Refining a nanobody against pyrin

Pyrin is an innate immune protein that assembles an inflammasome, and the target here is a mammalian fragment of it. The nanobody's site lies mostly on helices, toward the fragment's C-terminal end. All structures and effects described here come from computation, not from experiment.

Target sequence: MAKTPSDHLLSTLEELVPYDFEKFKFKLQNTSVQKEHSRIPRSQIQRARPVKMATLLVTYYGEEYAVQLTLQVLRAINQRLLAEELHRAAIQGHWRHLAQG

Starting nanobody: QVQLQESGGGLVQAGGSLRLSCAASGQGVSLYNIGWFRQAPGKEREFVALILSINGSTYYADSVQGRFTISRDNAETTVYLQMNSLKPEDTAVYYCAASKSAYPGSRGSTVYWGQGTQVTVSS

Predicted complex (target, then binder):
């Protein structure tokens, strides 16, 4: 089975060591989101482990914006390699899905 | 509206090369991401290669990595697929597709498809 965008988000967040995951959560709380989206409550972000965080991102923002926002936050905390890996996987996934269409 | 026309297909011996072209016309065609797909008889269509408009980044299916190269002309209206070291398994109808979105299927994204060009690789 091909991985979903949610699977890629989870895999990416799980690669962060605990300190960097805390930095991710802090930066996410302080990152602006598009007007049409409700922000994830601070308390839910603070309590989230990677599985819950991936779920919250997709639930609040949908798969596409969740990935874009995650990339923005990863880059802001200097996780460029991980951001590039997520970016490539997400793009390929969407274009592969067009083939199945 | 964007229109896509593939060309360059044909018959080639295994180990040979072909270059496919995807000519894009319409408003703002230089802003479109262009991907190549292929469909062999009796099989599902599969992704082959992609080039992004914003930064020229390229992506390839594992089955063609290292053998195929996607590129774009300076006028940004034509995308090429250089196919080297061709195998009989590469026999398919090749299609190009265009979308302004790097994540097609998003809200407001439209995907345009070409009519296809046949590539046949003989052993």
């Amino acid at each position: 089975m091909a991985k979903t965008p949610s699977d890629h988000l989870l895999s990416t967040l799980e690669e962060l060591v605990p300190y960097d995951f805390e930095k991710f959560k802090f930066k996410l709380q302080n990152t602006s989101v598009q007007k049409e989206h409700s922000r994830i409550p601070r308390s839910q972000i603070q309590r989230a482990r990677p599985v819950k965080m991936a779920t919250l991102l997709v639930t609040y923002y949908g798969e596409e914006y969740a990935v874009q926002l995650t990339l923005q936050v990863l880059r802001a905390i200097n996780q460029r390699l991980l951001a590039e890996e997520l970016h490539r996987a997400a793009i390929q996934g969407h274009w592969r899905h067009l083939a199945q269409g | 509206q964007v229109q896509l026309q593939e060309s360059g297909g044909g018959l080639v011996q295994a180990g040979g090369s072909l270059r496919l072209s995807c000519a894009a016309s319409g408003q703002g065609v230089s802003l479109y991401n262009i991907g190549w797909f292929r469909q062999a008889p009796g099989k599902e269509r599969e992704f082959v290669a992609l080039i992004l408009s914003i930064n020229g980044s390229t992506y390839y299916a594992d089955s063609v990595q290292g053998r195929f190269t996607i590129s774009r002309d300076n006028a940004e209206t034509t995308v090429y697929l250089q196919m080297n070291s061709l195998k009989p398994e590469d026999t398919a109808v090749y299609y190009c597709a265009a979308s302004k979105s790097a994540y097609p299927g998003s809200r407001g994204s439209t995907v345009y498809w070409g009519q296809g060009t046949q590539v046949t690789v003989s052993s």

Residues are numbered sequentially along each chain, not by an antibody scheme. Target residues are labelled as pyrin's, and all others belong to the nanobody. At the start, the three binding loops (CDR1, CDR2 and CDR3) and the framework all make contact. N33, F37, F47, L50, S99 and P104 gather around pyrin W95, while CDR3 also reaches pyrin E64.

1. The first design is A102F+Y103E+G105L, all in CDR3. The backbone of A102 hydrogen-bonds to pyrin W95, Y103 lies against pyrin E64, A90, I91 and H94 and bonds to its H87, and G105 has no lasting contact. The combination is expected to reduce affinity greatly. No reliable complex is obtained, but swapping a well-packed ring for an acid near pyrin E64 is a plausible cause.

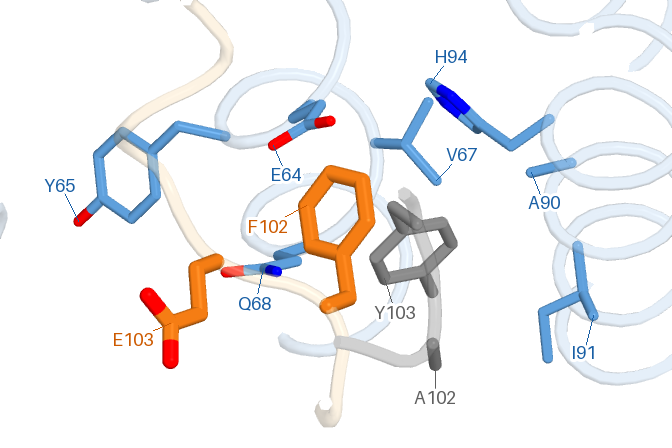
Y103E and A102F are overlaid on the earlier pose near pyrin E64, I91 and H94, with old side chains gray, new ones orange and target residues blue. In every panel, a dashed line is a polar contact in that particular model; the text follows the consensus of the predictions, so the two can differ.

2. S101E+A102Y+P104S also alters the starting CDR3. S101 grazes pyrin W95, A102 bonds to it through the backbone, and P104 rests on pyrin W95 and L98. This design is predicted to bind better, and all three replacements are carried forward. Y102 meets pyrin I91, S104 bonds to pyrin E63, and the backbone at 102–104 bonds to pyrin E64. These gains may outweigh lost contacts at 58–60 and the repulsion between E101 and pyrin E64.

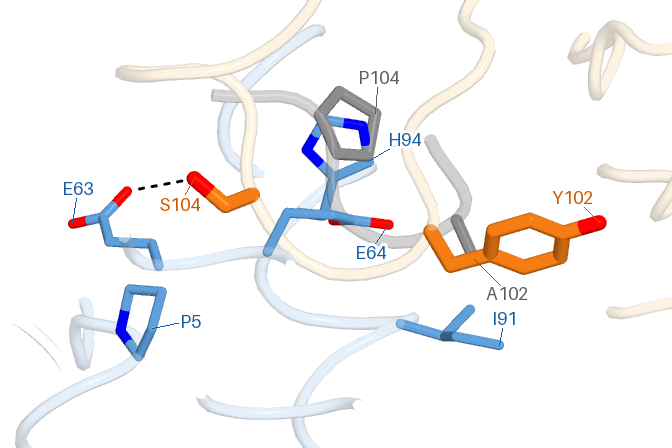
P104S and A102Y are shown beside pyrin E63, E64, I91 and H94.

3. Y102L replaces a CDR3 ring that touches pyrin I91 and whose backbone bonds to pyrin E64. Predicted affinity is essentially unchanged, so tyrosine stays. L102 keeps that bond and adds a backbone bond to pyrin W95, suggesting that the main chain matters more than the ring in this pose.

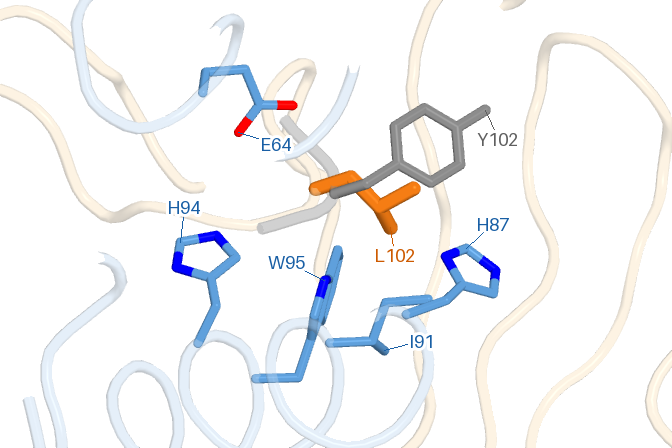
Y102L is shown among pyrin E64, I91, H94 and W95.

4. S104A+S106A+R107P changes the middle of CDR3. Both serines hydrogen-bond to pyrin E63, the S104 backbone bonds to pyrin E64 and H94, and R107 only brushes pyrin E63. Binding is predicted to be much worse. The new residues make little or no contact, and Y102 and Y103 lose their backbone bonds to pyrin E64. Removing the hydroxyls or stiffening the loop with proline could be responsible.

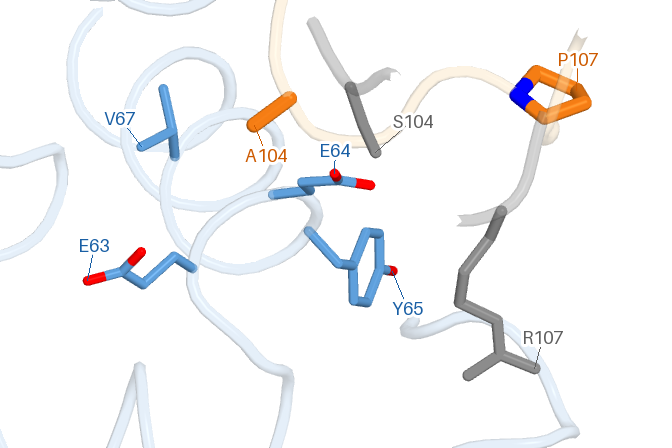
S104A and R107P are shown near pyrin E63 and E64.

5. In S99K+E101S+Y103F, the outgoing CDR3 residues are S99, against pyrin W95; E101, beside pyrin E64; and Y103, which lies between the helices and bonds to pyrin H87. Together the replacements are expected to reduce affinity sharply. K99 adds contact with pyrin L98, but F103 cannot keep the hydroxyl's bond, and the loop's backbone bonds to pyrin E64 disappear. Relieving the charge repulsion at 101 apparently does not compensate.

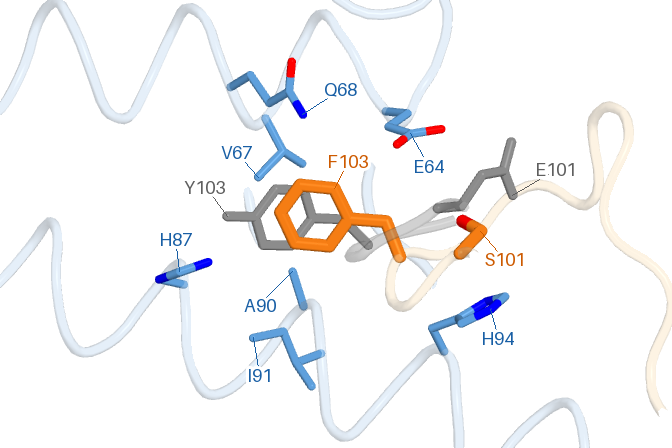
Y103F and E101S are shown with pyrin E64, V67, H87 and I91.

6. N33D+L50V+S106R touches all three loops. N33 in CDR1 and L50 in CDR2 press on pyrin W95, while S106 bonds to pyrin E63. The result is predicted to bind far worse. V50 still reaches the tryptophan, but D33 scarcely does, and R106 forms no salt bridge. A charge may be poorly tolerated beside that large ring, though no replacement is isolated.

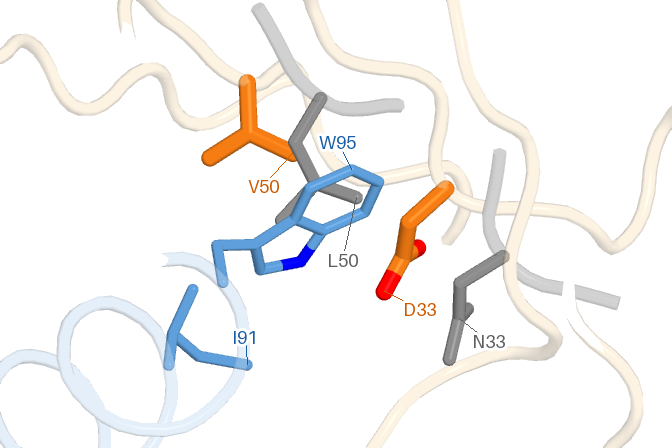
L50V and N33D are shown next to pyrin I91 and W95.

7. S99Q lengthens a small residue at the base of CDR3 that sits against pyrin W95. It is expected to enhance affinity greatly and joins the best design so far. Q99 keeps that contact and hydrogen-bonds to pyrin H94, while E101 leaves pyrin E64 and bonds to pyrin H87. Glutamine probably has the reach to serve two neighboring target residues, and the accompanying shift separates two acids.

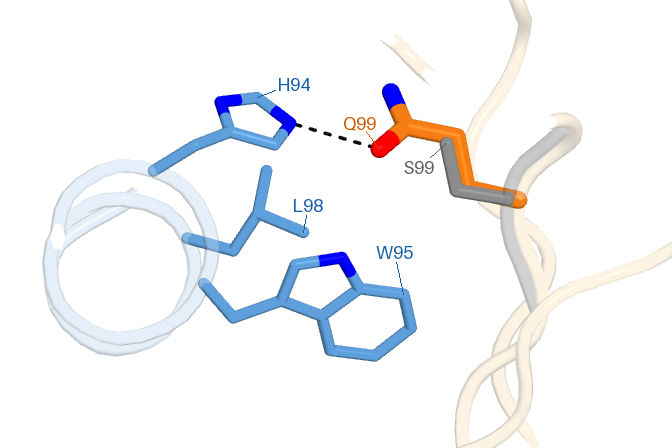
S99Q is shown beside pyrin H94, W95 and L98.

8. I34F+I54S+S109N changes one residue per loop. I34 in CDR1 grazes pyrin W95, and neither I54 in CDR2 nor S109 in CDR3 contacts the target consistently. The design is predicted to bind better, so all three are kept. N109 now hydrogen-bonds to pyrin E64, while F34 and S54 add no contact. The new bond is a plausible reason, but indirect effects of the other two cannot be excluded.

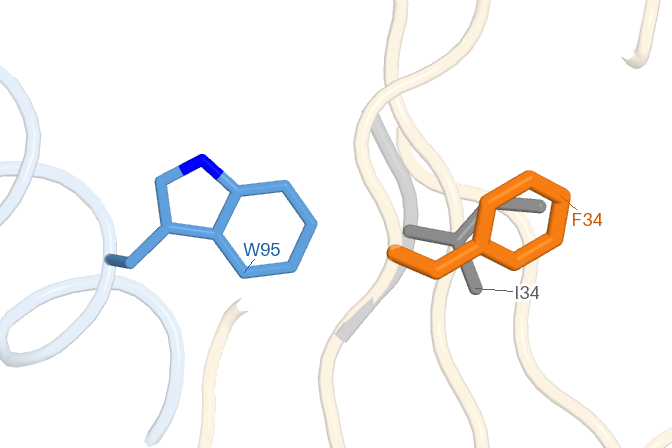
I34F is shown with pyrin W95.

9. Next comes L52G+Y102L+S104F. L52 in CDR2 covers pyrin I91, Y102 now hydrogen-bonds to pyrin E64 and leans on pyrin H94, and S104 just brushes pyrin Q68. A large reduction in affinity is expected. L102 and F104 find packing partners, but G52 touches nothing, and the bonds from Y102 to pyrin E64 and E101 to pyrin H87 vanish. Leucine was tolerated at 102 earlier, so either the changed pose or the accompanying replacements probably matter.

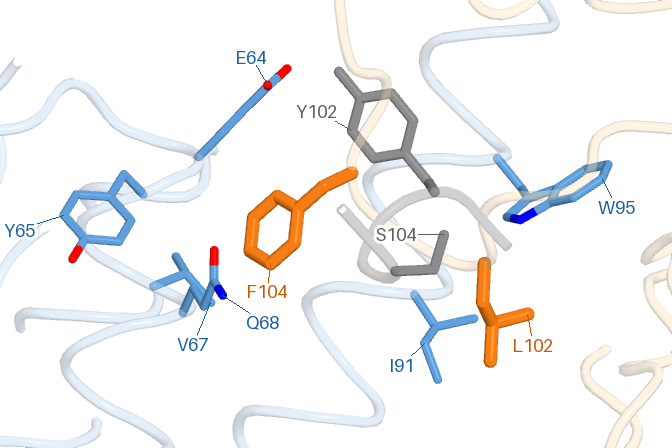
Y102L and S104F are shown among pyrin E64, Q68, I91 and W95.

10. F34I+Y102A+S104P restores three starting residues. F34 and S104 hardly meet the target, whereas Y102 engages pyrin E64 and H94. This combination is predicted to bind much worse. P104 reaches pyrin H94, but A102 makes no lasting contact and E101 loses its bond to pyrin H87. The original residues seem ill suited to the rearranged loop.

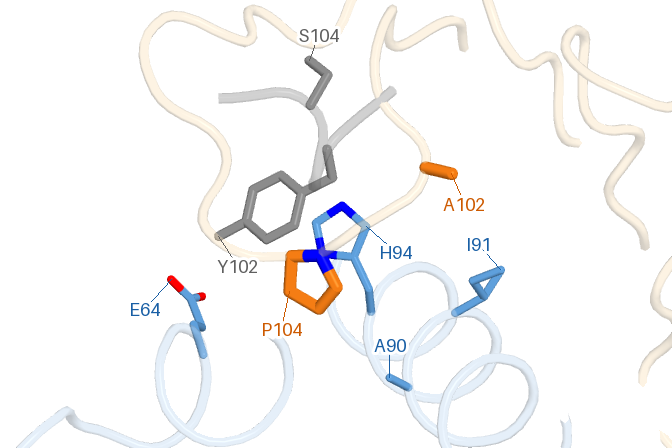
S104P and Y102A are shown near pyrin E64, I91 and H94.

11. With F34I+Q99G+G105P, the main contacts at stake are those of Q99 with pyrin H94 and W95. F34 only skims pyrin W95, as G105 does pyrin Q34 and Q68. The replacements are expected to reduce affinity strongly. P105 settles on pyrin H94, but G99 has no side chain to bond to it. This fits the predicted benefit of glutamine, although the other changes may contribute.

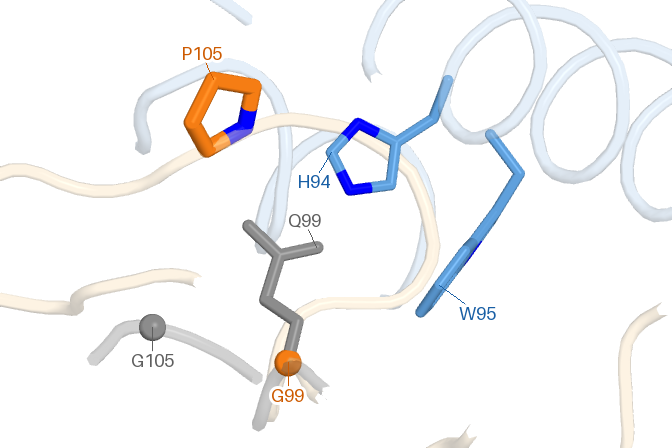
Q99G and G105P are shown beside pyrin H94 and W95.

12. Y103M replaces the CDR3 ring that nestles against pyrin E64, V67, H87, A90 and I91. The prediction is for far worse binding. M103 reaches only pyrin V67 and H87, and Q99, E101 and R107 also lose contacts. A slender, flexible chain probably cannot fill this space between the helices as a flat ring does.

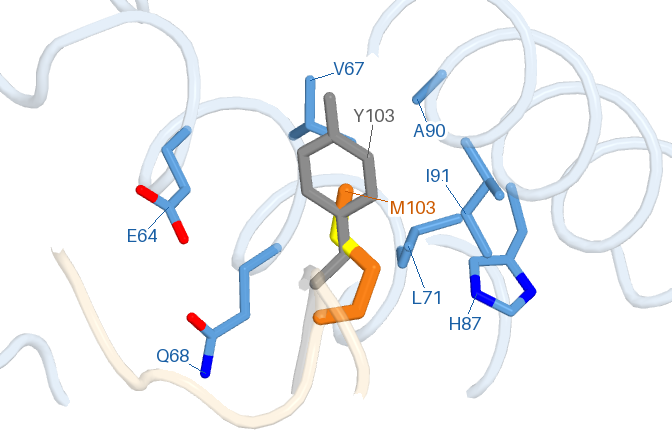
Y103M is shown among pyrin E64, V67, H87, A90 and I91.

13. G35W+L52V+A97G alters two small residues that graze pyrin W95, G35 in CDR1 and A97 at the start of CDR3, along with L52, which rests on pyrin I91. Affinity is expected to be greatly reduced. The complex cannot be modelled reliably, perhaps because a bulky residue at 35 takes up the room that pyrin W95 needs.

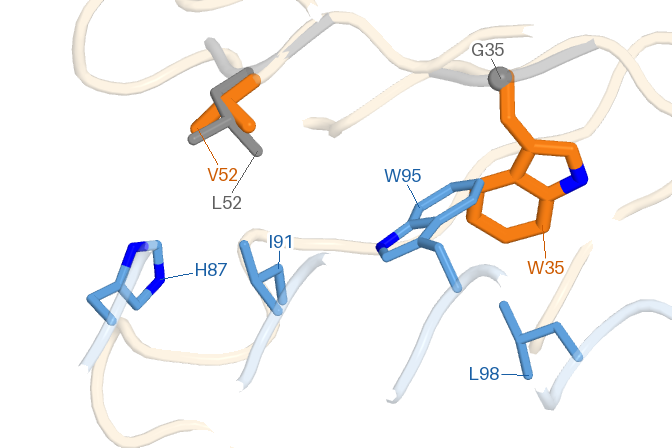
L52V and G35W are overlaid on the earlier pose near pyrin I91 and W95.

14. Y103F alone removes just the hydroxyl from the ring lying against pyrin E64, V67, H87, A90 and I91. The design is predicted to bind worse. F103 keeps all those partners, which may be why it costs less than methionine. R107 loses a salt bridge to pyrin E36, but the contacts at 103 do not explain the preference for tyrosine.

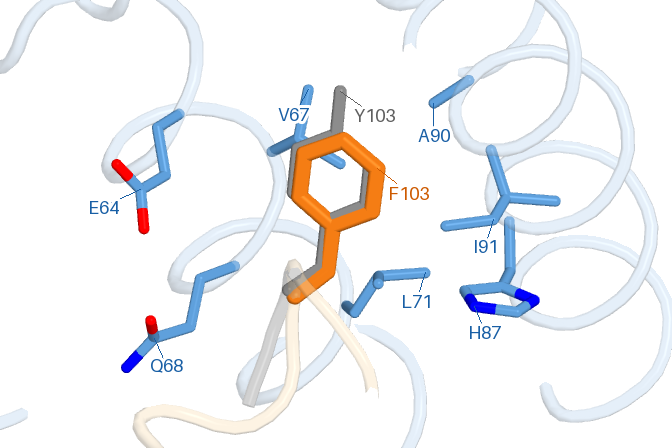
Y103F is shown with pyrin E64, V67, H87, A90 and I91.

15. In L52D+G105S+N109R, L52 starts out against pyrin I91, G105 skims pyrin Q34 and Q68, and N109 bonds to pyrin E64. The set is expected to reduce affinity considerably. Yet D52 bonds to pyrin H87, S105 bonds to pyrin Q34, E36 and H37, and R109 forms a salt bridge with pyrin E64. Burying an acid against pyrin I91, and losing the bond from E101 to pyrin H87, may cost more than these contacts return.

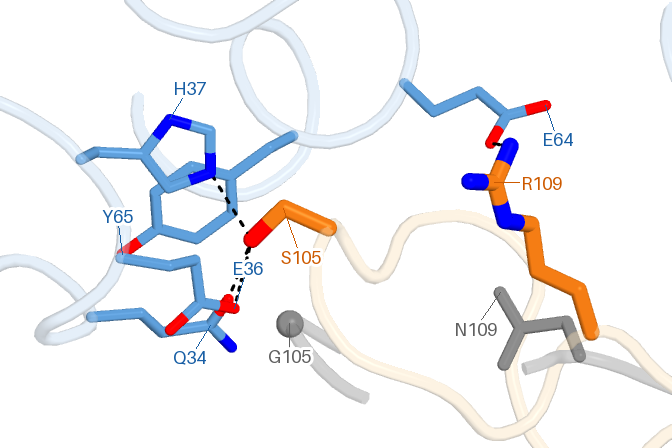
G105S and N109R are shown near pyrin Q34, E36, H37 and E64.

16. Y102K puts a positive charge where tyrosine bonds to pyrin E64 and lies against pyrin H94. Worse binding is predicted. K102 touches both residues and makes a salt bridge with the glutamate, so the contacts offer no clear explanation. Immobilizing a flexible lysine and stripping away its water may offset the attraction.

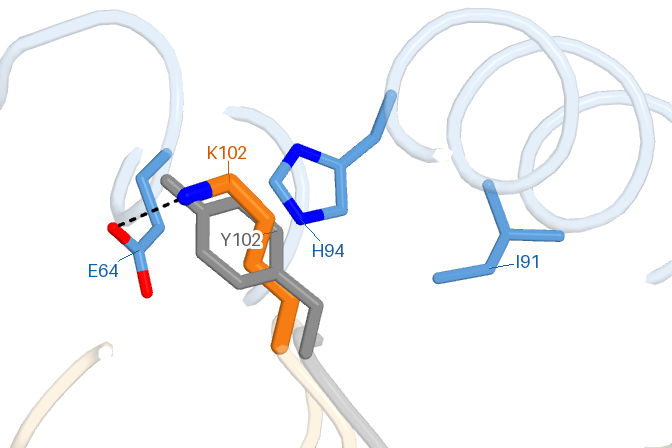
Y102K is shown beside pyrin E64, I91 and H94.

17. N33R+L50T+Y102S changes two residues that flank pyrin W95, together with the tyrosine that engages pyrin E64 and H94. It is predicted to bind much worse. No dependable pose emerges. A long charged chain at 33, a less hydrophobic residue at 50 or the missing ring at 102 could each be the cause.

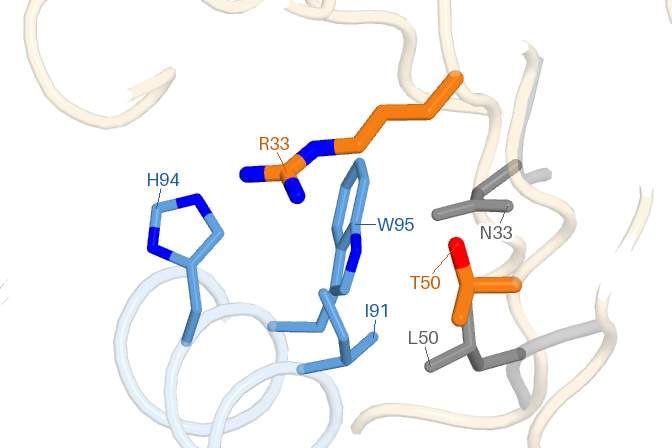
N33R and L50T are shown next to pyrin I91, H94 and W95.

18. R107H replaces the CDR3 arginine that forms a salt bridge with pyrin E36. Affinity is expected to stay about the same, and arginine is retained. H107 makes no consistent contact, so this bridge to a target loop probably contributes little. Its loss is therefore also an unlikely explanation for designs 12 and 14.

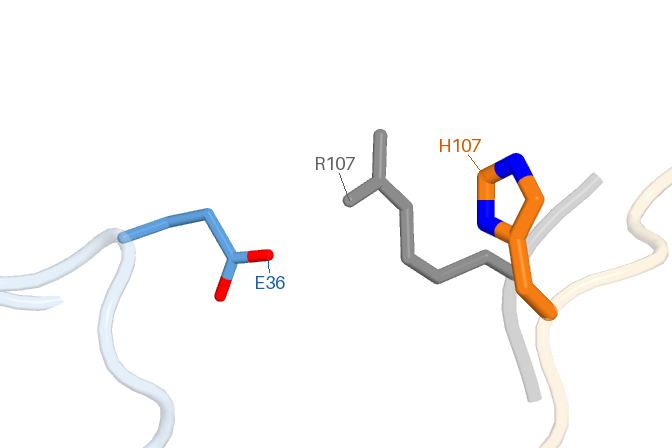
R107H is shown with pyrin E36.

19. G35H+A97P+E101R changes the two small residues at the edge of pyrin W95 and reverses the charge of E101, which bonds to pyrin H87. The replacements are expected to reduce affinity severely. No trustworthy complex is found. Crowding at 35, a backbone distorted by proline and the loss of the histidine's partner are all possible reasons.

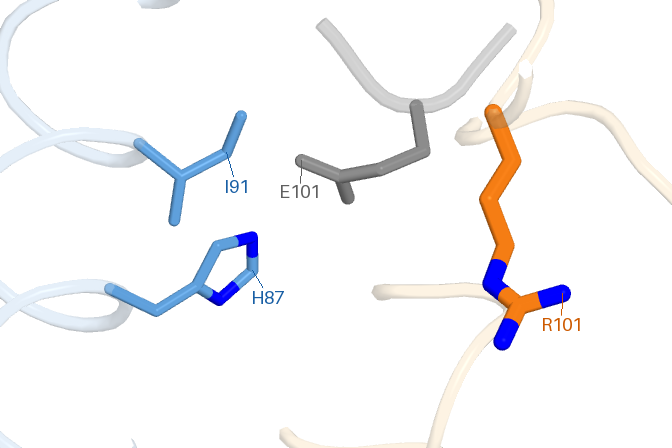
E101R is overlaid on the earlier pose beside pyrin H87 and I91.

The best design overall is design 8, which carries I34F+I54S+S99Q+S101E+A102Y+P104S+S109N. It is predicted to bind far better than the starting nanobody, with a confidently modelled interface.

Final nanobody: QVQLQESGGGLVQAGGSLRLSCAASGQGVSLYNFGWFRQAPGKEREFVALILSSNGSTYYADSVQGRFTISRDNAETTVYLQMNSLKPEDTAVYYCAAQKEYYSGSRGNTVYWGQGTQVTVSS

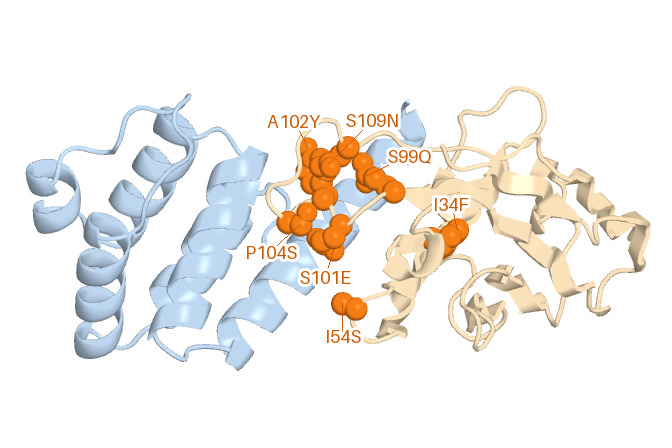
The final complex shows pyrin in pale blue and the nanobody in pale orange, with side chains that differ from the start as orange spheres.

For this target, the predictions favor a largely hydrophobic cradle around pyrin W95, built from N33, F37, F47 and L50, with L52 covering pyrin I91 and V111 touching pyrin L98. Single replacements give the firmest lessons. Position 99 favors glutamine, which lies on pyrin W95 while bonding to pyrin H94. Position 103 needs an aromatic ring between the helices, preferably tyrosine. Around these, the favored design uses E101 to bond to pyrin H87, and the neutral hydrogen-bond donors Y102 and N109 to meet pyrin E64. The salt bridge at 107 appears dispensable.

The predictions argue against lysine at 102 and, less certainly because they come from combined replacements, against bulk at 35, charge at 33 or 52, and very small residues at 102. An added salt bridge does not by itself improve predicted affinity here, so close packing and the existing hydrogen bonds deserve priority.